# Mutating a nanobody at its interface with a bacterial DUF6129 protein

Target, a bacterial DUF6129 domain-containing protein (possibly one domain of it): MITTNQVNAIAAEIEALGVDESTISVLRQQYQSIHFTYCMDDDLPNNTPVIEHKDFNLYLVDGREHCLCLTNDYEAATGIVVAEVIAD

Starting nanobody: EVQLQASGGGLVQPGGSLRLSCAASGITVSDAIVSWYRQAPGKQREVVATILGSEPLHYQDSVEGRFTISRDMAKNTVYLQMNSLKPEDTAVYFCNANSFYGGPGRYWGQGTQVTVSS

This is the structural model for those sequences.
Amino acid sequence: MITTNQVNAIAAEIEALGVDESTISVLRQQYQSIHFTYCMDDDLPNNTPVIEHKDFNLYLVDGREHCLCLTNDYEAATGIVVAEVIAD
Amino acid sequence: EVQLQASGGGLVQPGGSLRLSCAASGITVSDAIVSWYRQAPGKQREVVATILGSEPLHYQDSVEGRFTISRDMAKNTVYLQMNSLKPEDTAVYFCNANSFYGGPGRYWGQGTQVTVSS
Repeated sequence: MITTNQVNAIAAEIEALGVDESTISVLRQQYQSIHFTYCMDDDLPNNTPVIEHKDFNLYLVDGREHCLCLTNDYEAATGIVVAEVIAD
Repeated sequence: EVQLQASGGGLVQPGGSLRLSCAASGITVSDAIVSWYRQAPGKQREVVATILGSEPLHYQDSVEGRFTISRDMAKNTVYLQMNSLKPEDTAVYFCNANSFYGGPGRYWGQGTQVTVSS
């Protein structure tokens, strides 16, 4: 279970720290109950993020019970993908 | 340490088939976002297909219906089955992984050359 307050706080922190590998390490330390990874947003076209930003999108992942799949259900979510957006 | 080993490239005639393999160590492919990218000479690297867990998430429009991304958990390997190959598919193909449970970086395999030529 991930909350909307957590997602908003995480987005604000990524804005402050930047979208890179060191930011993922920081988030993993701060939110030990949430699984984080990073990719390029181009890896995930045609998927609906829960946070849209000019420099990144956030996607929720359900990793419960033999599943690893994108979700928009906050109660099912166990992970977050930080997807870097490269404009232009 | 994470390593990705891409293989399976070669020279093939138009209409032919190849299967690329991306064997992983140091991470589990079912716990990662894994993508195949390709880069033709003088062009930018572009995403071809993406898989999360067992589910394909994306295929580039130009390959949809011809390429299939899949995984084998026992071998910790992601495949790209390429059918109905065309000369425009000629490129170096790379696999990339982003793990939820490993280190935070993107991991790239070495490329494998695919050449489609009559």

The target's site combined a helical face (Glu21, Ile24, Arg28), strands (His35 to Met40, Val61, Val81), an acidic pair (Asp42, Asp43) and loops around Pro45 and Leu68 to Leu70. Nanobody residues are numbered sequentially, and each variant was compared with the parent, the best design so far. All structures and effects on binding were computed, not measured.

## 1. Positions 98 and 100

With isoleucine in place of Asn98 and tryptophan in place of Phe100, predicted binding was far worse than the parent's. In CDR3, Asn98 had rested on the target's Tyr38 and Cys39, while Phe100 nestled among His35, Phe36, Thr37, Val61, Leu68 and Val81. Tryptophan may have been too large, but the variant yielded no reliable structure and neither mutation was tested alone.

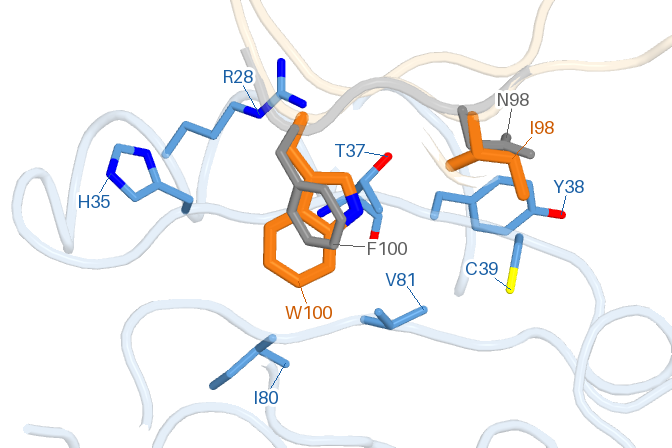
Trp100 and Ile98 overlaid on the parent's pose near target His35, Thr37 and Tyr38, with old side chains gray, new ones orange and target residues blue. Each close-up shows one of several predicted models, with close polar atoms joined by dashes; the text counts only contacts that most of the models share.

## 2. Position 35

Relative to the parent, valine in place of Ser35 was predicted to favor complex formation. This CDR1 serine had hydrogen-bonded to the target's Asp43, and valine packed against it instead. The nanobody's Tyr37, Thr50 and Arg106 already offered Asp43 polar partners, so filling space may have been worth more than another bond. This variant became the parent.

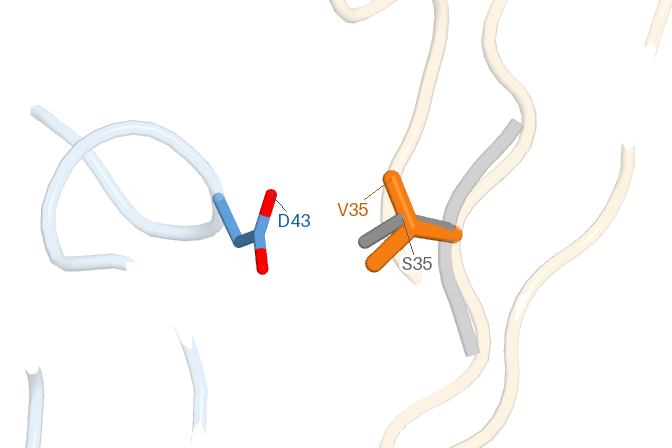
Valine in place of Ser35, beside target Asp43.

## 3. Positions 53, 99 and 103

For lysine in place of Gly53, aspartate in place of Ser99 and methionine in place of Gly103, the prediction was greatly reduced binding. Ser99 had made backbone hydrogen bonds with the target's Arg28 and Thr37, while the glycines grazed Leu68 and Arg28, respectively. No trustworthy pose emerged to separate the three effects.

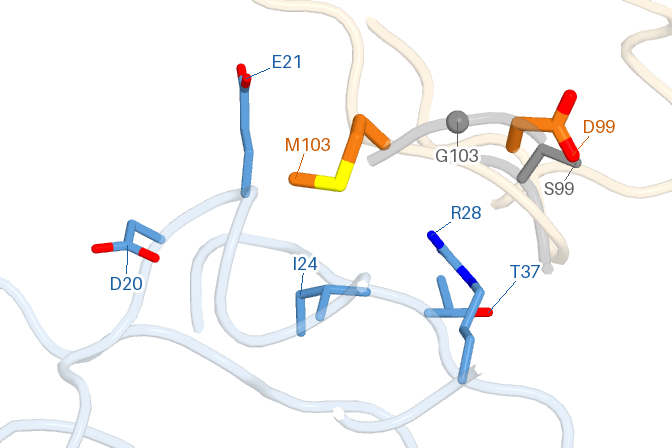
Asp99 and Met103 near target Glu21, Ile24, Arg28 and Thr37.

## 4. Position 53

Tryptophan in place of Gly53 had a large predicted consequence: binding worsened. The CDR2 glycine had only brushed the target's Leu68, and the variant could not be placed confidently. Perhaps the loop needed glycine's flexibility or lacked room for a side chain.

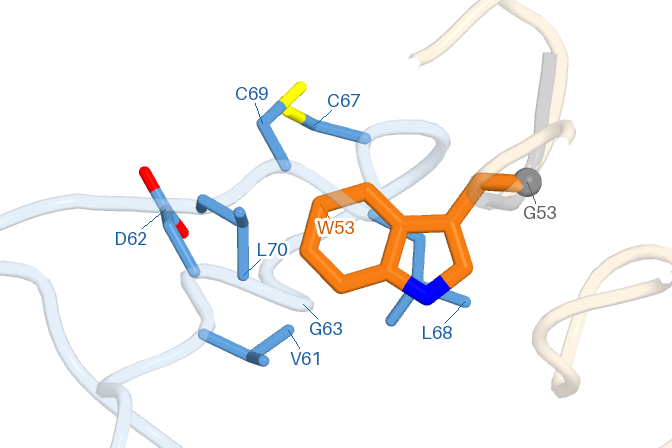
Trp53 overlaid on the parent's pose near target Cys67 to Leu70.

## 5. Positions 102, 103 and 106

With valine in place of Gly102, serine in place of Gly103 and leucine in place of Arg106, predicted binding was on par with the parent's. Val102 kept the backbone bond to the target's Arg28, and Ser103 stayed peripheral. Leu106 still packed on target Tyr38 but gave up the salt bridge to Asp43. Meanwhile, the nanobody's Asn98 traded a backbone bond with Thr37 for one with Tyr38. The bridge seemed dispensable in this combination, but the parent was retained.

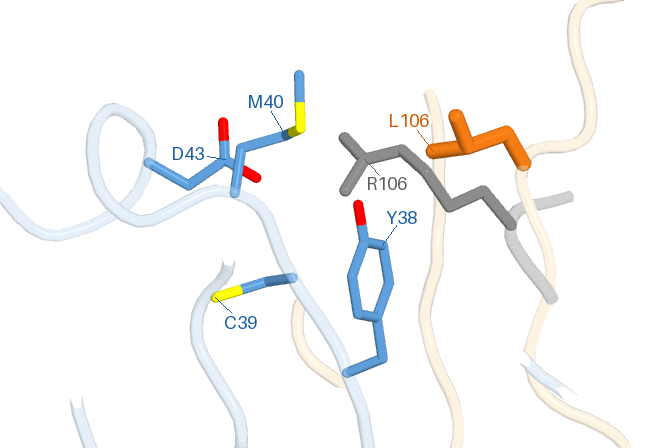
Leucine in place of Arg106, near target Tyr38, Met40 and Asp43.

## 6. Positions 30, 33 and 52

Aspartate in place of Ser30, asparagine in place of Ile33 and methionine in place of Leu52 were together predicted to strongly disfavor complex formation. Ser30 had hardly reached the target, but Ile33 had covered its Cys39 and Val81, and Leu52 its Leu68 to Leu70. A polar amide may have suited Ile33's hydrophobic surroundings poorly, though no dependable pose was available to check.

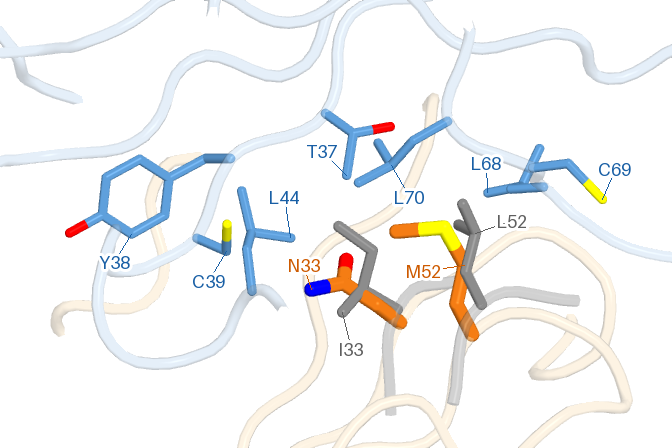
Met52 and Asn33 near target Cys39 and Leu68 to Leu70.

## 7. Positions 100 and 104

For tyrosine in place of Phe100 and serine in place of Pro104, the predicted call was much weaker binding. The complex could not be modelled with confidence. Pro104 had only skimmed the target's helix, whereas Phe100 was well surrounded, so an added hydroxyl in that largely nonpolar pocket was a plausible cause.

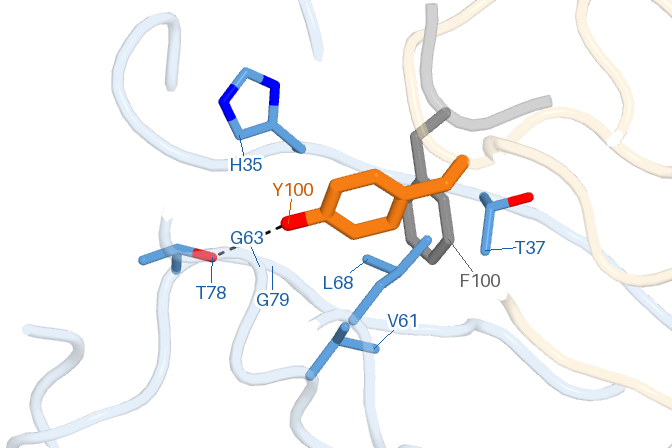
Tyrosine in place of Phe100, near target His35, Thr37, Val61 and Leu68.

## 8. Positions 100 and 104 again

When valine stood in place of Phe100 and glycine in place of Pro104, predicted binding fell sharply. Again there was no reliable pose. Valine could have left the pocket underfilled, and glycine could have loosened CDR3.

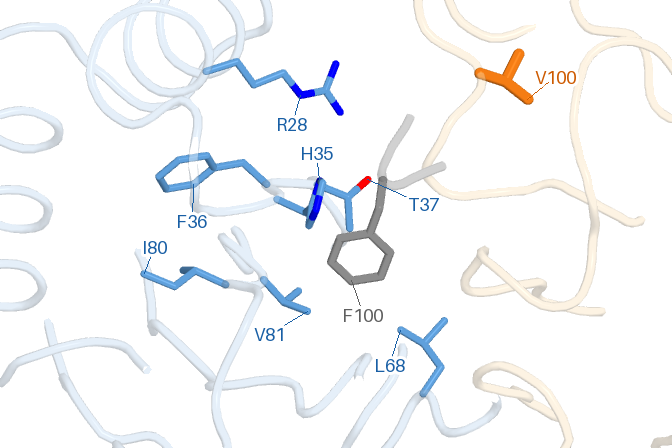
Val100 overlaid on the parent's pose near target His35, Phe36, Thr37 and Val81.

## 9. Positions 31 and 105

With tryptophan in place of Asp31 and glutamate in place of Gly105, predicted binding matched the parent's. Trp31 turned a slight contact with the target's Leu68 into packing on Gly63 and Leu68, and the nanobody's Asn98 gained a bond to the Tyr38 backbone. Glu105 held no steady contact where glycine had grazed the target's Glu21. The extra contacts brought no net gain, and the parent stayed.

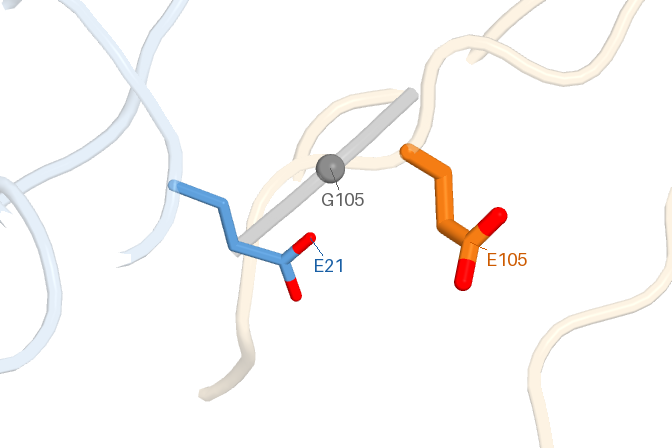
Glutamate in place of Gly105, with target Glu21.

## 10. Positions 53 and 104

Relative to the parent, asparagine in place of Gly53 and glutamate in place of Pro104 strongly disfavored the modelled complex. Asn53 packed on the target's Leu68 and Glu104 hydrogen-bonded to its Ser25. However, the nanobody lost Gly102's backbone bond to Arg28 and Arg106's salt bridge to Asp43, suggesting that CDR3 had shifted.

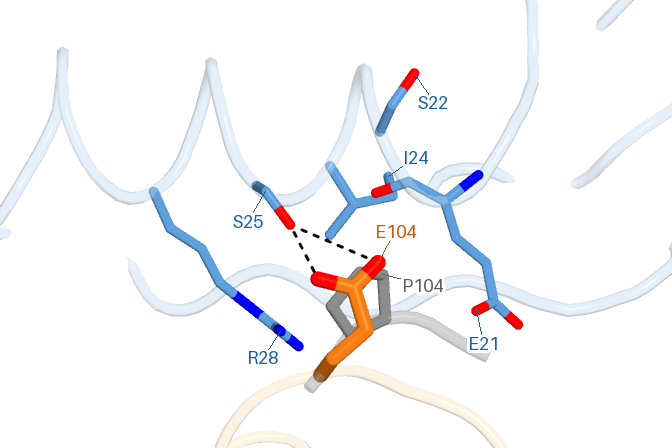
Glutamate in place of Pro104, near target Glu21, Ser25 and Arg28.

## 11. Positions 33, 52 and 106

For tryptophan in place of Ile33, tyrosine in place of Leu52 and glutamate in place of Arg106, the prediction was a large loss of binding. No credible pose was found. The rings may have crowded the two aliphatic contacts, and the target's Asp43 may have repelled glutamate, a problem that neutral leucine had not posed.

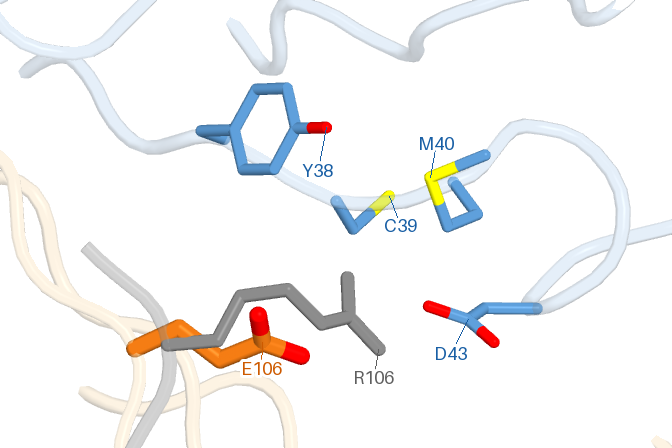
Glu106 overlaid on the parent's pose near target Tyr38, Met40 and Asp43.

## 12. Position 52

With methionine in place of Leu52, predicted binding held. This flexible, hydrophobic side chain kept the contacts with the target's Leu68 to Leu70 and reached Val61, while the nanobody's Arg106 added packing on Met40. The parent was kept, but variant 6's loss now pointed toward its other mutations.

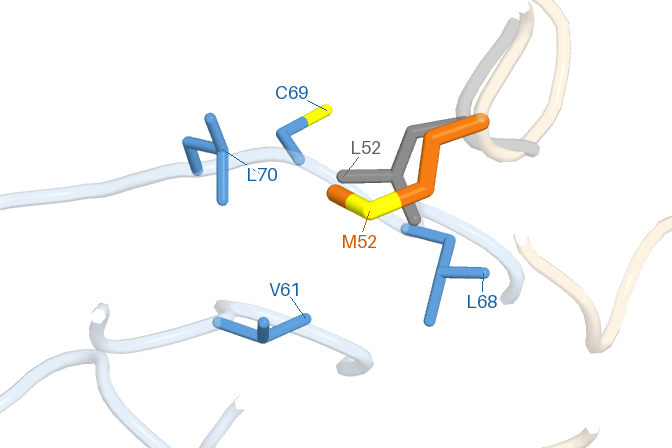
Methionine in place of Leu52, near target Val61 and Leu68 to Leu70.

## 13. Positions 103 and 104

With proline in place of Gly103 and serine in place of Pro104, predicted binding was better than the parent's. Pro103 made no lasting contact, Ser104 only brushed the target's helix, and the nanobody's Asn98 exchanged its backbone bond with Thr37 for one with Tyr38. These contacts did not explain the gain, which may have come from loop shape. Both mutations were carried forward. Serine's tolerance here also cast more suspicion on Tyr100 in variant 7.

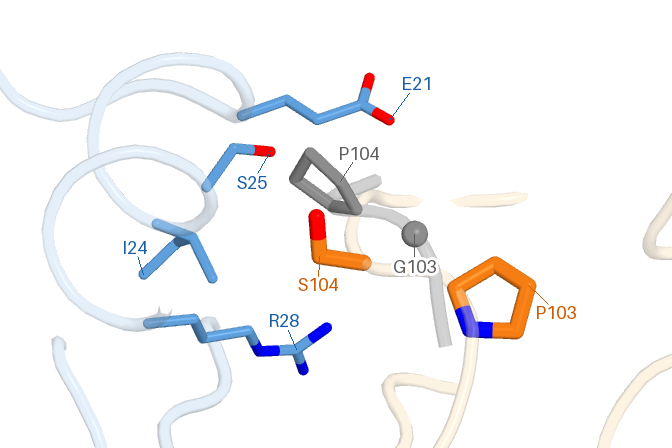
Pro103 and Ser104 near target Glu21, Ile24, Ser25 and Arg28.

## 14. Positions 52 and 98

Tryptophan in place of Leu52 and lysine in place of Asn98 were predicted to heavily disfavor complex formation. Leu52 had fitted against the target's Leu68 to Leu70, and Asn98 had bonded to the Tyr38 backbone. Either larger residue might have crowded the interface, but the pose was too uncertain to tell.

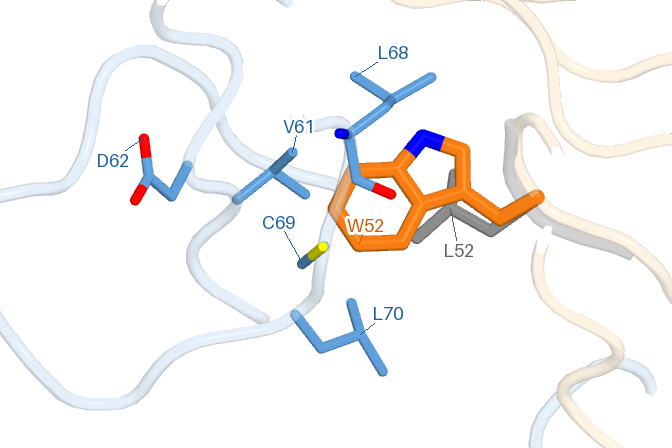
Trp52 overlaid on the parent's pose near target Val61 and Leu68 to Leu70.

## 15. Positions 58, 101 and 104

For lysine in place of His58, threonine in place of Tyr101 and proline in place of Ser104, the predicted call was enhanced binding. His58 had packed on the target's Pro45, whereas Lys58 hydrogen-bonded to the backbone of Asp42 and Leu44, in an acidic region suited to its charge. Thr101 gave up packing on target His35, and the restored Pro104 packed on Glu21 and Ile24. The nanobody's Leu57 gained Pro45, and Asn98 gained Cys39 while losing its Tyr38 bond. No single mutation could be credited, and all three entered the new parent.

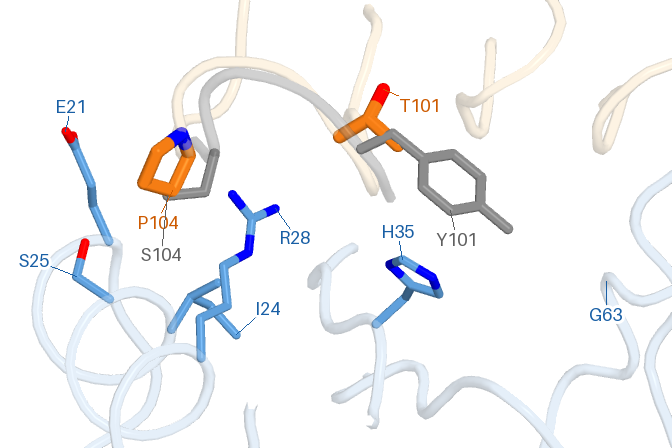
Pro104 and Thr101 near target Glu21, Ile24, Arg28 and His35.

## 16. Positions 55, 101 and 105

With phenylalanine in place of Glu55, tyrosine in place of Thr101 and histidine in place of Gly105, predicted binding worsened. Yet all three gained contacts: Phe55 with the target's Cys67 and Cys69, Tyr101 with His35, and His105 with Glu21, including a hydrogen bond. The contacts left the decline unexplained.

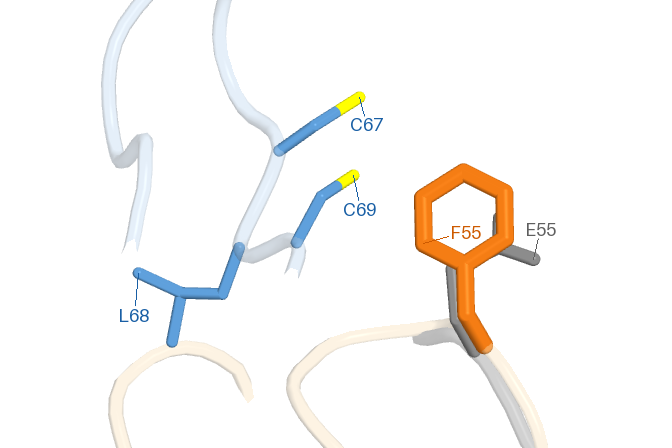
Phenylalanine in place of Glu55, near target Cys67, Leu68 and Cys69.

## 17. Positions 58 and 105

With asparagine in place of Lys58 and serine in place of Gly105, predicted binding was worse than the parent's. Asn58 packed on the target's Pro45 but lost the bonds to Asp42 and Leu44, while Ser105 remained peripheral. The nanobody's Leu57 and Asn98 lost packing on Pro45 and Cys39, respectively, although Asn98 regained its Tyr38 bond. This suggested, without isolating it, a role for lysine's reach and charge.

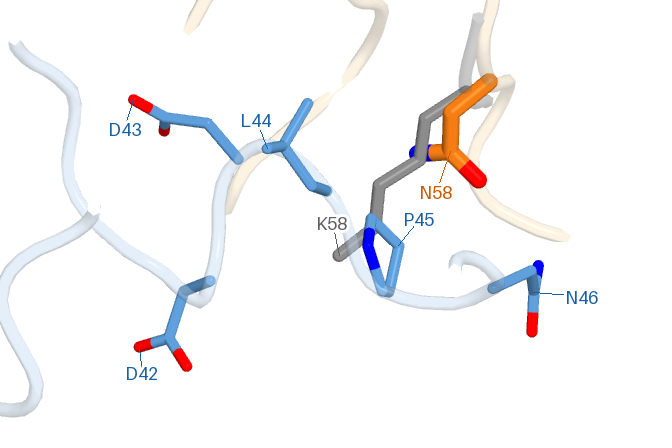
Asparagine in place of Lys58, near target Asp42, Leu44 and Pro45.

## The resulting design

Variant 15 was the best overall: EVQLQASGGGLVQPGGSLRLSCAASGITVSDAIVVWYRQAPGKQREVVATILGSEPLKYQDSVEGRFTISRDMAKNTVYLQMNSLKPEDTAVYFCNANSFTGPPGRYWGQGTQVTVSS

It differed from the start by Val35, Lys58, Thr101 and Pro103. Its interface was modelled confidently, and its predicted binding was far better than the starting nanobody's.

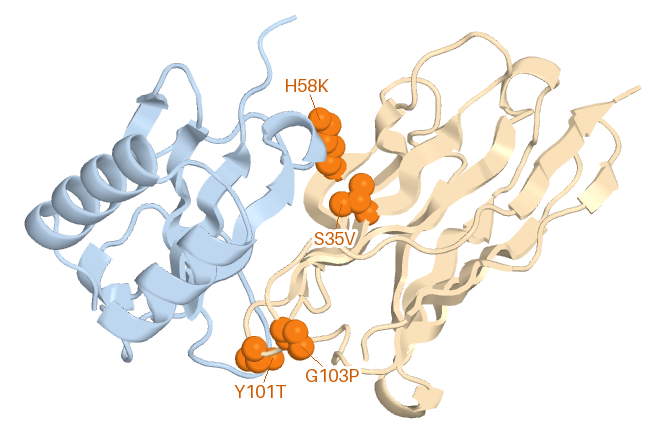
The final complex, with the target pale blue, the nanobody pale orange and side chains that differ from the start as orange spheres.

## What the predictions favored at this target

The predictions favored phenylalanine at nanobody position 100, in the pocket by the target's His35, Val61 and Val81. Around it they favored moderately sized hydrophobic residues, Ile33 and leucine or methionine at 52, along with a compact Asn98. Backbone bonds from nanobody residues 99, 100 and 102 held the target's Arg28, and prolines at 103 and 104 suited the neighboring turn.

At the acidic patch, they favored valine at 35, the only gain traced to one mutation, with Tyr37 and Thr50 bonding to the target's Asp43 and Lys58 reaching the adjacent backbone. Arg106 supplied a salt bridge, though leucine was tolerated in one combination.

The changes to avoid were replacing Gly53, Phe100, Ile33 or Asn98, placing a ring at 52, and placing an acid at 99, 104 or 106. Only tryptophan at 53 was tested alone, so the other cautions remained inferences. Added contacts by themselves were no guarantee of better predicted binding.